# Side-chain replacements in a nanobody modeled against a DUF3892 protein

The starting design is a nanobody of 125 residues, modeled against a helix-and-strand surface of a DUF3892 domain-containing protein from Paenibacillaceae. All structures here are computed, and the effects on binding are estimates that no experiment has tested.

Target sequence: MIRIFRSTDQLEAIEFADTDAVTIQQIIKFTGKGVTLDYDADGSDRVGIKKDAKSVVLANLGQFIYKTSSNELGVCDYEYLASSC

Starting nanobody: DVQLVESGGGLVNPGGSLRLSCAASGRHSHTLDIGWFRQAPGKEREFVVAILLNGNTHDAVSLEGRFTISRDNAKNTVYLQINSLRPEDTAVYYCASRLWIYDDDGFYEGEVDYWGQGTLVTVSS

In silico complex, binder last:
């Protein structure tokens, strides 16, 4: 689910809450980018967002994918977003 | 890794119908864009139809809507319904998926990361 956070600038973010198909569809719609699921060495799920032909943005379960006002993608924890409000 | 297993191929009379299945398994195999390609003897492999994770479907215009794709999420299986079969539909049919999931309009052979082994459809002349 897309959430709006406020600070000096408005920031849109979506949580990688689970690996369900609906969640992945929402991340694709939010980012407008190709998305893949993989996992790190300890078996924890990660989501990759294809920022461009050579760049991938990675998020772990529970992290947020955000868009800047220039439509650049980033990843952060909820605590970072909450502290910016 | 993802595994795709096709089934349902066989010999069929012209004008008949056939339903092919593609069973997906492996980690994250329930979050895939899945498509069908086919290769007739002596020809290049060609796109048939795809179903994206968002449920949108895309088919090759040249097949005139005779090929319909559907997904059964409970069985993690994609079906290809082929109607009004013609001798030129004789081919090996391949199920395909890609690692990158999109909501855009394309499912191109160059994007395919996983192929099934294929199932042969023969339409008698």
């Amino acid at each position: 689910m897309i959430r709006i956070f406020r600070s000096t600038d408005q920031l849109e973010a979506i949580e990688f809450a689970d690996t369900d198909a609906v969640t992945i569809q929402q991340i694709i719609k939010f980012t407008g980018k190709g998305v893949t699921l993989d996992y790190d060495a300890d078996g924890s799920d990660r989501v990759g967002i294809k920022k461009d032909a050579k760049s991938v943005v990675l998020a772990n379960l529970g992290q947020f994918i955000y868009k800047t006002s220039s439509n650049e993608l980033g990843v952060c924890d909820y605590e970072y977003l909450a502290s910016s409000c | 890794d993802v595994q795709l297993v096709e089934s349902g191929g066989g010999l069929v009379n012209p004008g008949g119908s056939l339903r092919l299945s593609c069973a997906a398994s492996g980690r994250h195999s329930h979050t895939l864009d899945i498509g069908w390609f086919r290769q007739a003897p002596g020809k290049e492999r060609e796109f048939v139809v795809a179903i994206l994770l968002n449920g949108n479907t895309h088919d090759a215009v040249s097949l005139e809507g005779r090929f319909t794709i559907s997904r059964d999420n409970a069985k993690n299986t994609v079906y290809l319904q082929i109607n009004s079969l013609r001798p030129e539909d004789t081919a090996v049919y391949y199920c395909a998926s890609r690692l990158w999931i999109y909501d855009d309009d394309g499912f191109y052979e160059g994007e395919v990361d996983y192929w099934g082994q294929g199932t042969l459809v023969t339409v008698s002349s």

Numbering is sequential along each chain. In CDR1, R27 and H28 meet target D45 and its surroundings, while H30 and T31 lie near target T19 and A21. L53 of CDR2 rests on the target helix spanning A21 to Q25. CDR3 follows the target strand at V35 and T36, with W100 spreading over both residues and onto G34, G48, I49, K50 and V56. Each mutant is built from and compared with the template, the best design so far.

## 1. G106Y

G106, in CDR3, makes no lasting contact with the target. As I read the prediction, G106Y is a non-event for binding, and the template stands. Tyrosine finds no steady partner either, which probably explains why its bulk is tolerated.

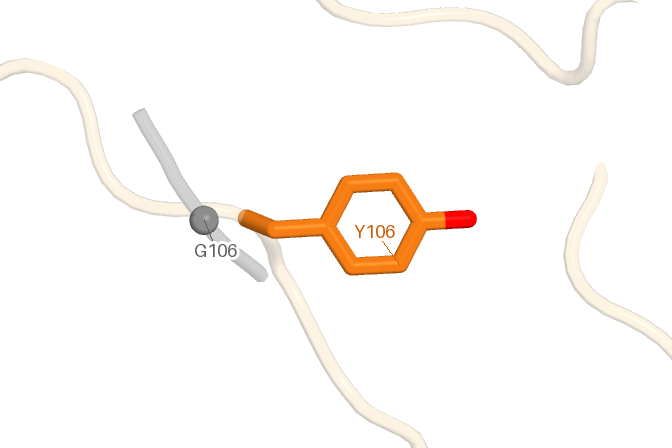
G106Y, with no target residue near enough to draw; close-ups show old side chains in gray, new ones in orange and target residues in blue. Here and below, any dashes link polar atoms that lie close in one sampled model; the text follows the consensus of the predictions, so the two can differ.

## 2. L99V and I101D

In CDR3, the backbones of L99 and I101 hydrogen-bond to target T36 and V35 respectively, and I101 also leans on target I28. The pair is predicted to make a far worse binder and is dropped. No reliable pose emerges. Placing a charge against hydrophobic I28 could be costly, but the replacements cannot be judged separately.

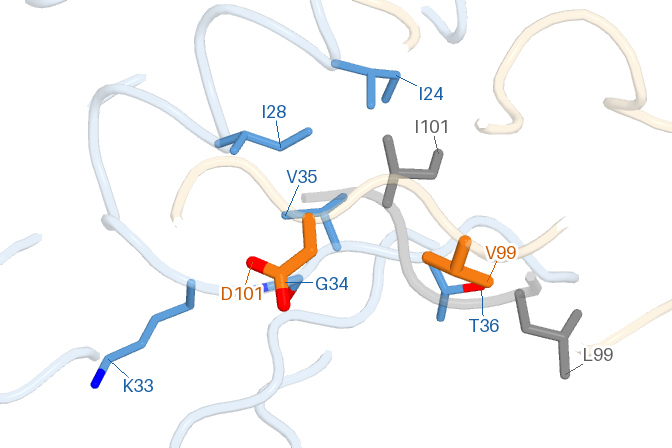
L99V and I101D laid onto the template's pose, near target I28, V35 and T36.

## 3. D103V

D103 of CDR3 lies against target I28. D103V is a likely setback in the model and is not kept. Valine still touches I28, so the contacts do not explain the loss, and a hydrophobic neighbor evidently need not favor a hydrophobic replacement.

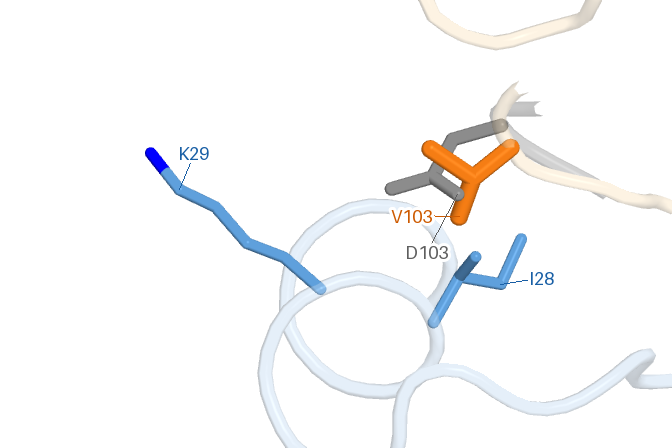
D103V beside target I28 and K29.

## 4. R27V and H28L

In CDR1, R27 rests on target Y39, hydrogen-bonds to the G43 backbone and forms a salt bridge with D45. H28 also hydrogen-bonds to D45 and touches target T19 and L37. I read this mutant as a large predicted loss, leaving the template unchanged. The model cannot place it with confidence, plausibly because neither aliphatic side chain can pair with the D45 carboxylate.

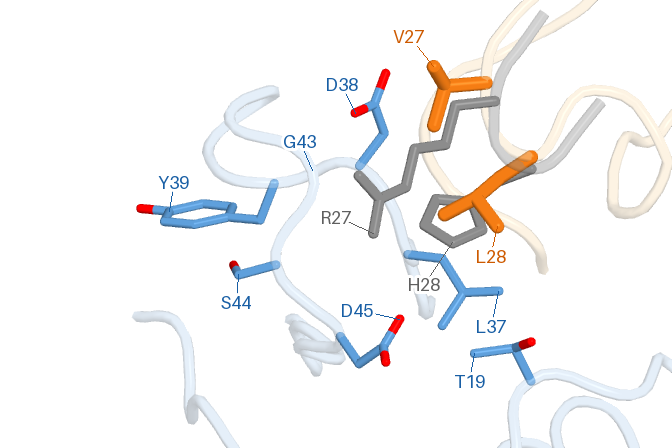
R27V and H28L near target L37, Y39 and D45.

## 5. L99R

L99 engages target T36 through a backbone hydrogen bond. L99R is predicted to be a better binder and becomes the template. Arginine keeps that bond without adding a steady contact. Attraction to nearby target D38 may help, although this is only an inference.

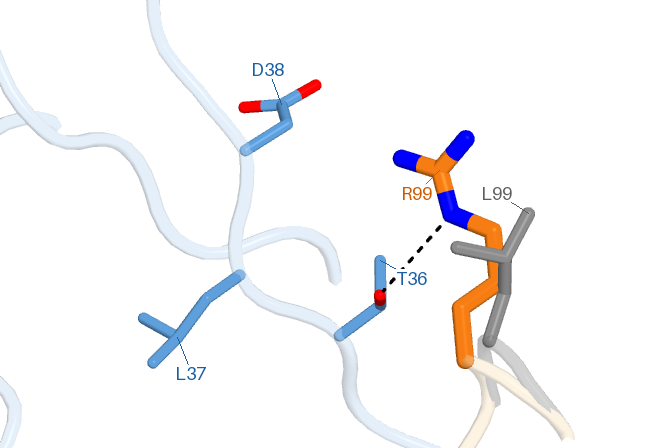
L99R beside target T36, L37 and D38.

## 6. L53I and Y102R

L53 of CDR2 covers target A21, I24 and Q25, and its backbone hydrogen-bonds to Q25. Y102 of CDR3 lies over target G34. The predicted result is a wash, so neither replacement is kept. Isoleucine gives up A21 but holds the rest, binder N54 now touches Q25, and arginine still covers G34. Both changes may be mild, or their effects may cancel.

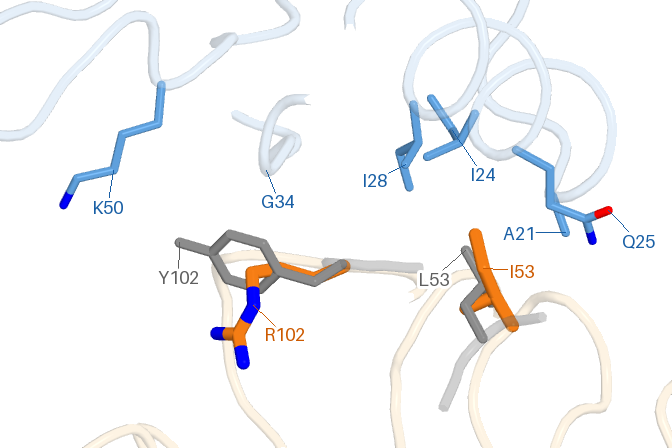
L53I and Y102R with target A21, I24, Q25 and G34.

## 7. L53F

Here L53, seated on the target helix from A21 to Q25, is replaced alone. The model indicates a large loss for binding, and leucine stays. Phenylalanine touches the same residues, but the backbone hydrogen bond to Q25 disappears. The larger ring may hold the loop too far from the helix.

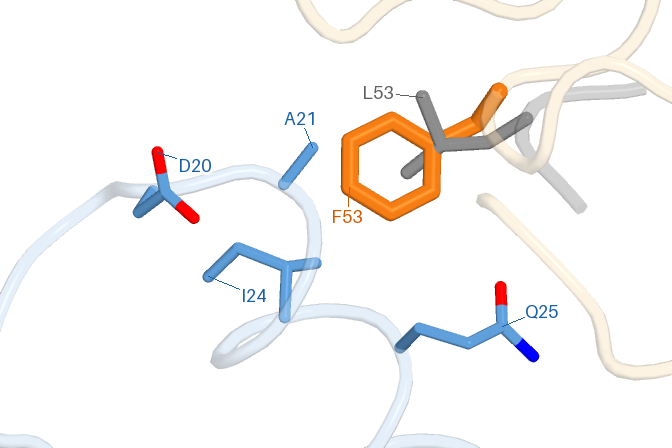
L53F against target A21, I24 and Q25.

## 8. Y102W and D103L

These CDR3 neighbors touch target G34 and I28 respectively. Their joint replacement is expected to give a worse binder and is set aside. Tryptophan extends to target K33 and K50 as well as G34, and leucine remains on I28. Broader contact brings no predicted benefit, and the cost cannot be assigned to either residue.

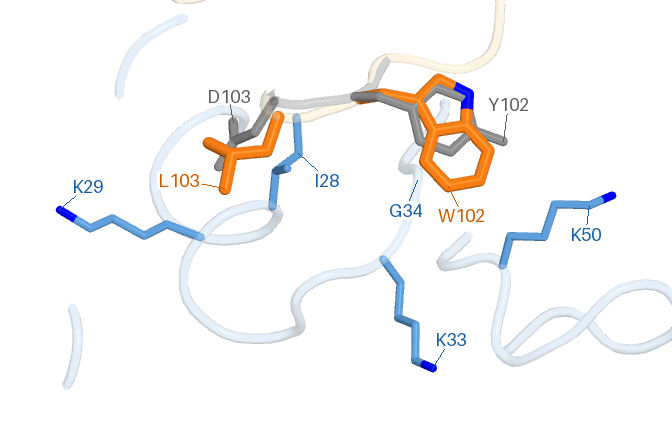
Y102W and D103L near target I28, K33, G34 and K50.

## 9. Y102L

The ring of Y102 sits over target G34. Y102L is a predicted setback, so tyrosine is retained. Leucine also reaches G34, but a branched side chain may cover the exposed glycine backbone less well, and it offers no polar group to nearby target K50.

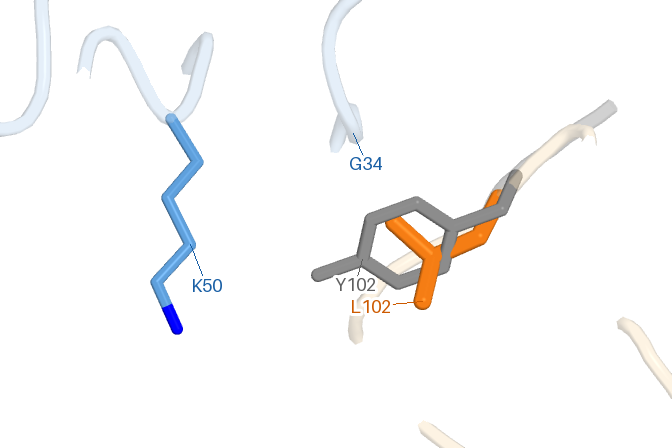
Y102L beside target G34 and K50.

## 10. R27Y

R27 links CDR1 to target Y39, G43 and D45. I take R27Y to be a loss for modeled binding, and the template holds. Tyrosine loses these contacts and only grazes target D38. Although long and polar, it lacks the positive charge that presumably suits D45.

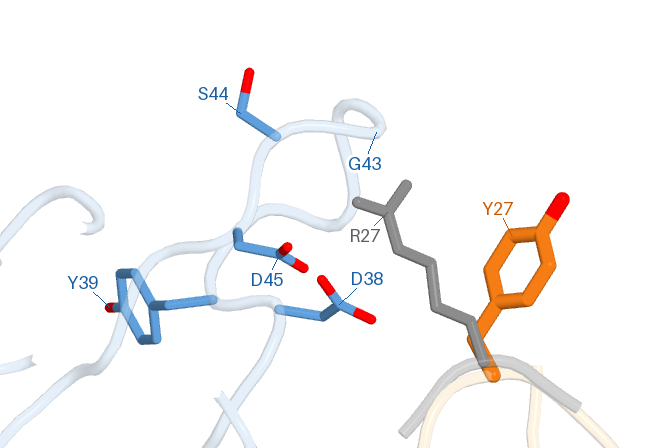
R27Y near target D38, Y39, G43 and D45.

## 11. R27H

Histidine now replaces the arginine that rests on target Y39 and bonds to G43 and D45. The computed outcome is a worse binder, which is not carried forward. H27 keeps contact with Y39, joined by binder H28, but the salt bridge and hydrogen bond are gone. Histidine, shorter and mostly neutral, seems unable to supply arginine's polar contacts.

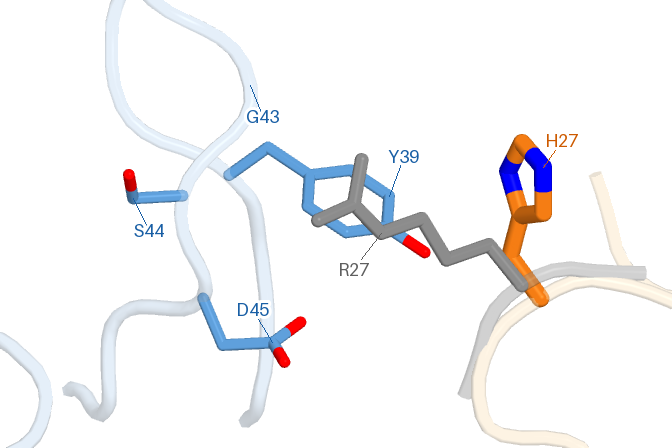
R27H near target Y39, G43 and D45.

## 12. T31V and L32R

In CDR1, T31 touches target A21 and L37, whereas L32 has no stable partner. The pair is a likely improvement in the model and becomes the template. Valine retains A21 but leaves L37, arginine hydrogen-bonds to target T36 and the L37 backbone, and binder I101 gains side-chain contact with target V35. Either the more hydrophobic valine or the new bonds could be responsible.

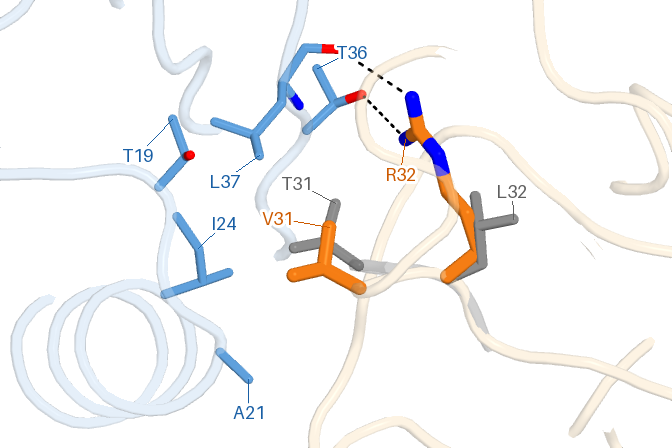
T31V and L32R with target A21, T36 and L37.

## 13. Y102S

Y102 still lies across target G34. By my reading, Y102S is a predicted loss, and it is discarded. Serine only brushes G34 and I28. Binder R32 and R99 lose their hydrogen bonds to target T36, and W100 leaves target I49. Although R99 gains a salt bridge with target D38 and H28 touches target T19, removing the ring appears to unsettle the fit along the strand.

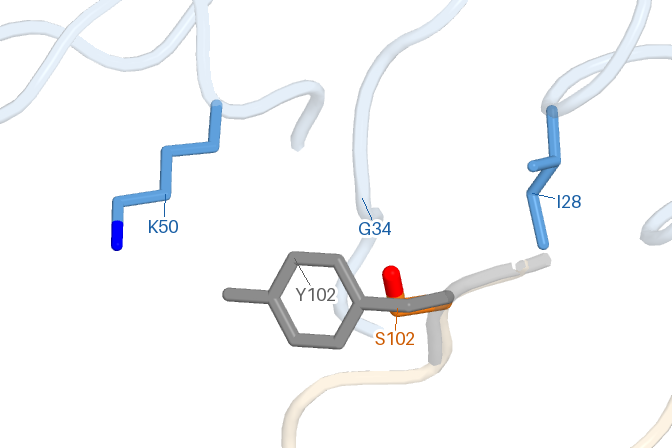
Y102S near target I28, G34 and K50.

## 14. D103G

The side chain of D103 rests against target I28. D103G is expected to bind less well, so aspartate remains. Glycine scarcely reaches I28, binder R32 loses its bond to target T36, and W100 leaves target I49, though H28 gains target T19. Extra flexibility may loosen CDR3. Since valine also fares worse, aspartate may contribute loop shape or charge beyond simple contact.

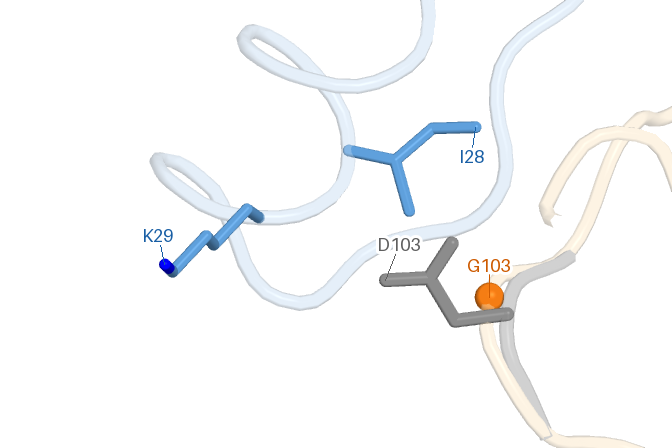
D103G beside target I28 and K29.

## 15. V31S

V31 of CDR1 sits against target A21. V31S is predicted to be a major setback and is not adopted. The mutant has no dependable pose. Threonine and valine are both accommodated here, suggesting that serine lacks the branched bulk needed to fill the space.

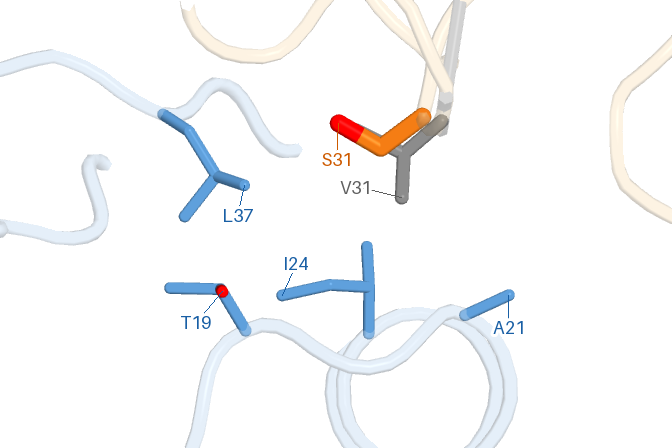
V31S laid onto the template's pose, near target T19, A21, I24 and L37.

## 16. R98D

R98, in CDR3, has no persistent target contact. I read R98D as a predicted gain, and it becomes the template. Aspartate has no steady target partner either, but binder E111 forms a salt bridge with target K50, and H28 touches target T19. Meanwhile, binder R32 loses its bonds to target T36 and L37, and W100 leaves target I49. The benefit seems indirect, perhaps because reversing the charge frees E111 to face K50.

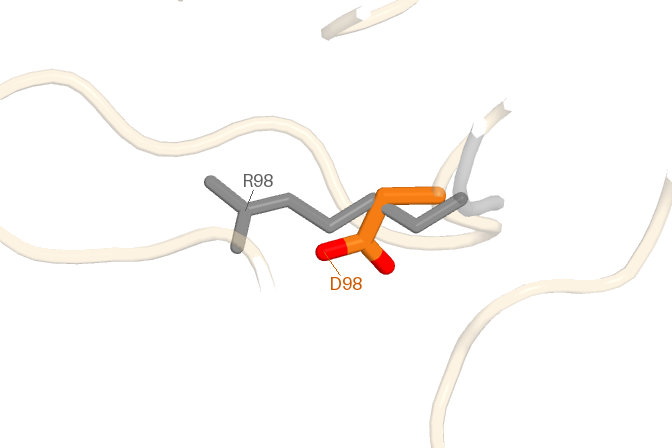
R98D, with no target residue near enough to draw.

## 17. V31F

V31 makes a compact contact with target A21. V31F is computed to be a far worse binder, and valine stays. The ring spreads over target T19, D20, A21, I24 and L37, but binder H30 loses its hydrogen bond to the T19 backbone. Phenylalanine probably overfills the site and displaces CDR1.

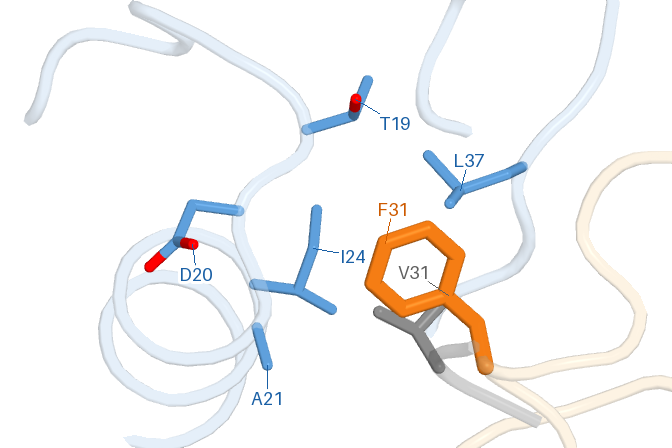
V31F among target T19, D20, A21, I24 and L37.

## 18. D98R and Y108D

Neither D98 nor Y108, both in CDR3, touches the target steadily. The pair is a likely setback for modeled binding, so the template is kept. Neither new residue finds a target partner. Binder W100 regains target G48 and I49, but H28 leaves target T19, and target K50 loses the E111 salt bridge and a hydrogen bond that Y102 makes in the template. This agrees with undoing R98D, although Y108D may contribute.

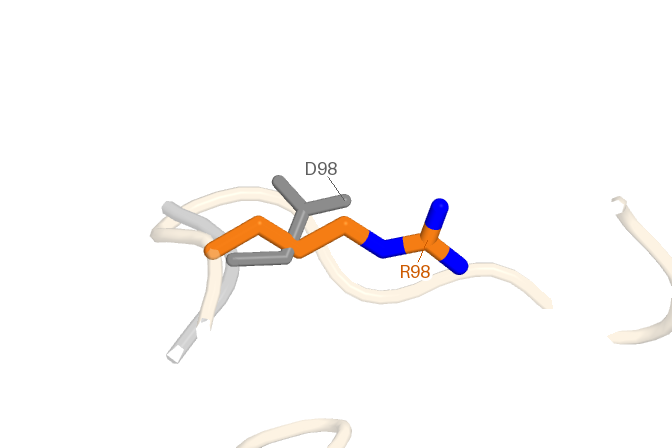
D98R, with no target residue near enough to draw.

## 19. H30S and L53P

H30 of CDR1 hydrogen-bonds to the target T19 backbone. L53 of CDR2 touches target I24 and Q25, bonding to the latter through its backbone. I see a large predicted loss here, and neither replacement is kept. No convincing pose is found. Serine may be too short to reach T19, and proline constrains the backbone and lacks an amide hydrogen, but their shares are unresolved.

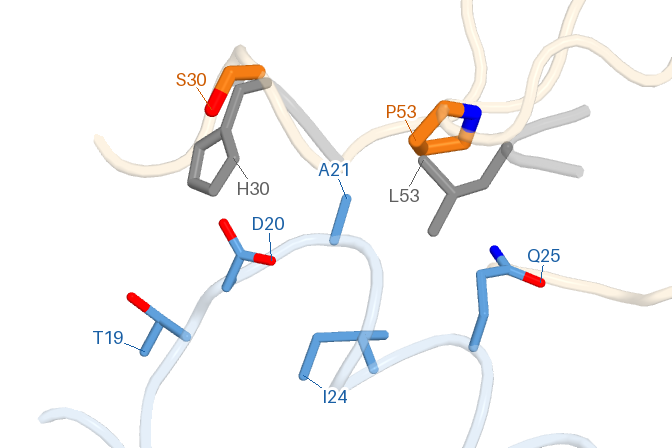
H30S and L53P near target T19, A21, I24 and Q25.

## What the predictions favor

The best design is mutant 16, which carries T31V, L32R, R98D and L99R. It has a confidently modeled interface and is predicted to bind far better than the starting nanobody.

Final nanobody: DVQLVESGGGLVNPGGSLRLSCAASGRHSHVRDIGWFRQAPGKEREFVVAILLNGNTHDAVSLEGRFTISRDNAKNTVYLQINSLRPEDTAVYYCASDRWIYDDDGFYEGEVDYWGQGTLVTVSS

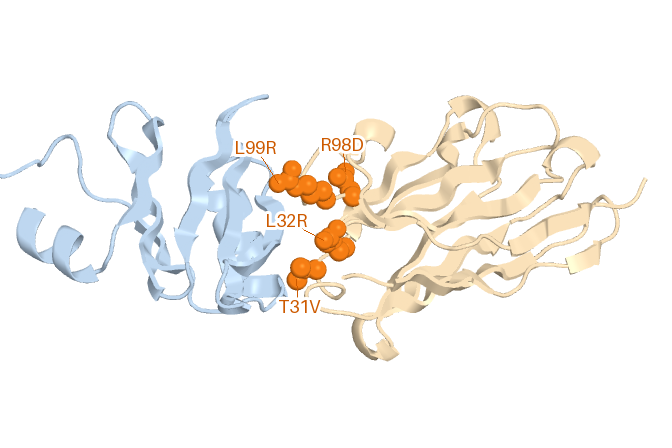
The final complex, with the target in pale blue, the binder in pale orange and side chains that differ from the start as orange spheres.

In CDR1, the predictions favor R27 and H28 as polar partners for target D45, H30 at the target T19 backbone, and a small branched residue at position 31 against target A21. R32 arrives with V31 but has no steady contact in the final model, so its own value is uncertain. In CDR2, position 53 suits leucine, and possibly isoleucine, with its backbone bond to target Q25 intact.

In CDR3, R99 and I101 hold the target strand through backbone bonds, and I101 adds hydrophobic contact with target I28 and V35. W100 covers a broad patch, though it is never varied. The models prefer tyrosine at 102 over target G34, aspartate at 103 beside target I28, and aspartate at 98, which accompanies the pairing of E111 with target K50.

The predictions disfavor removing the charge at 27, placing phenylalanine at 31 or 53, shrinking 31 or 102 to serine, and putting leucine at 102 or valine or glycine at 103. Added contact area is a poor guide on this target, where the models favor side chains that fit closely and preserve the surrounding hydrogen bonds.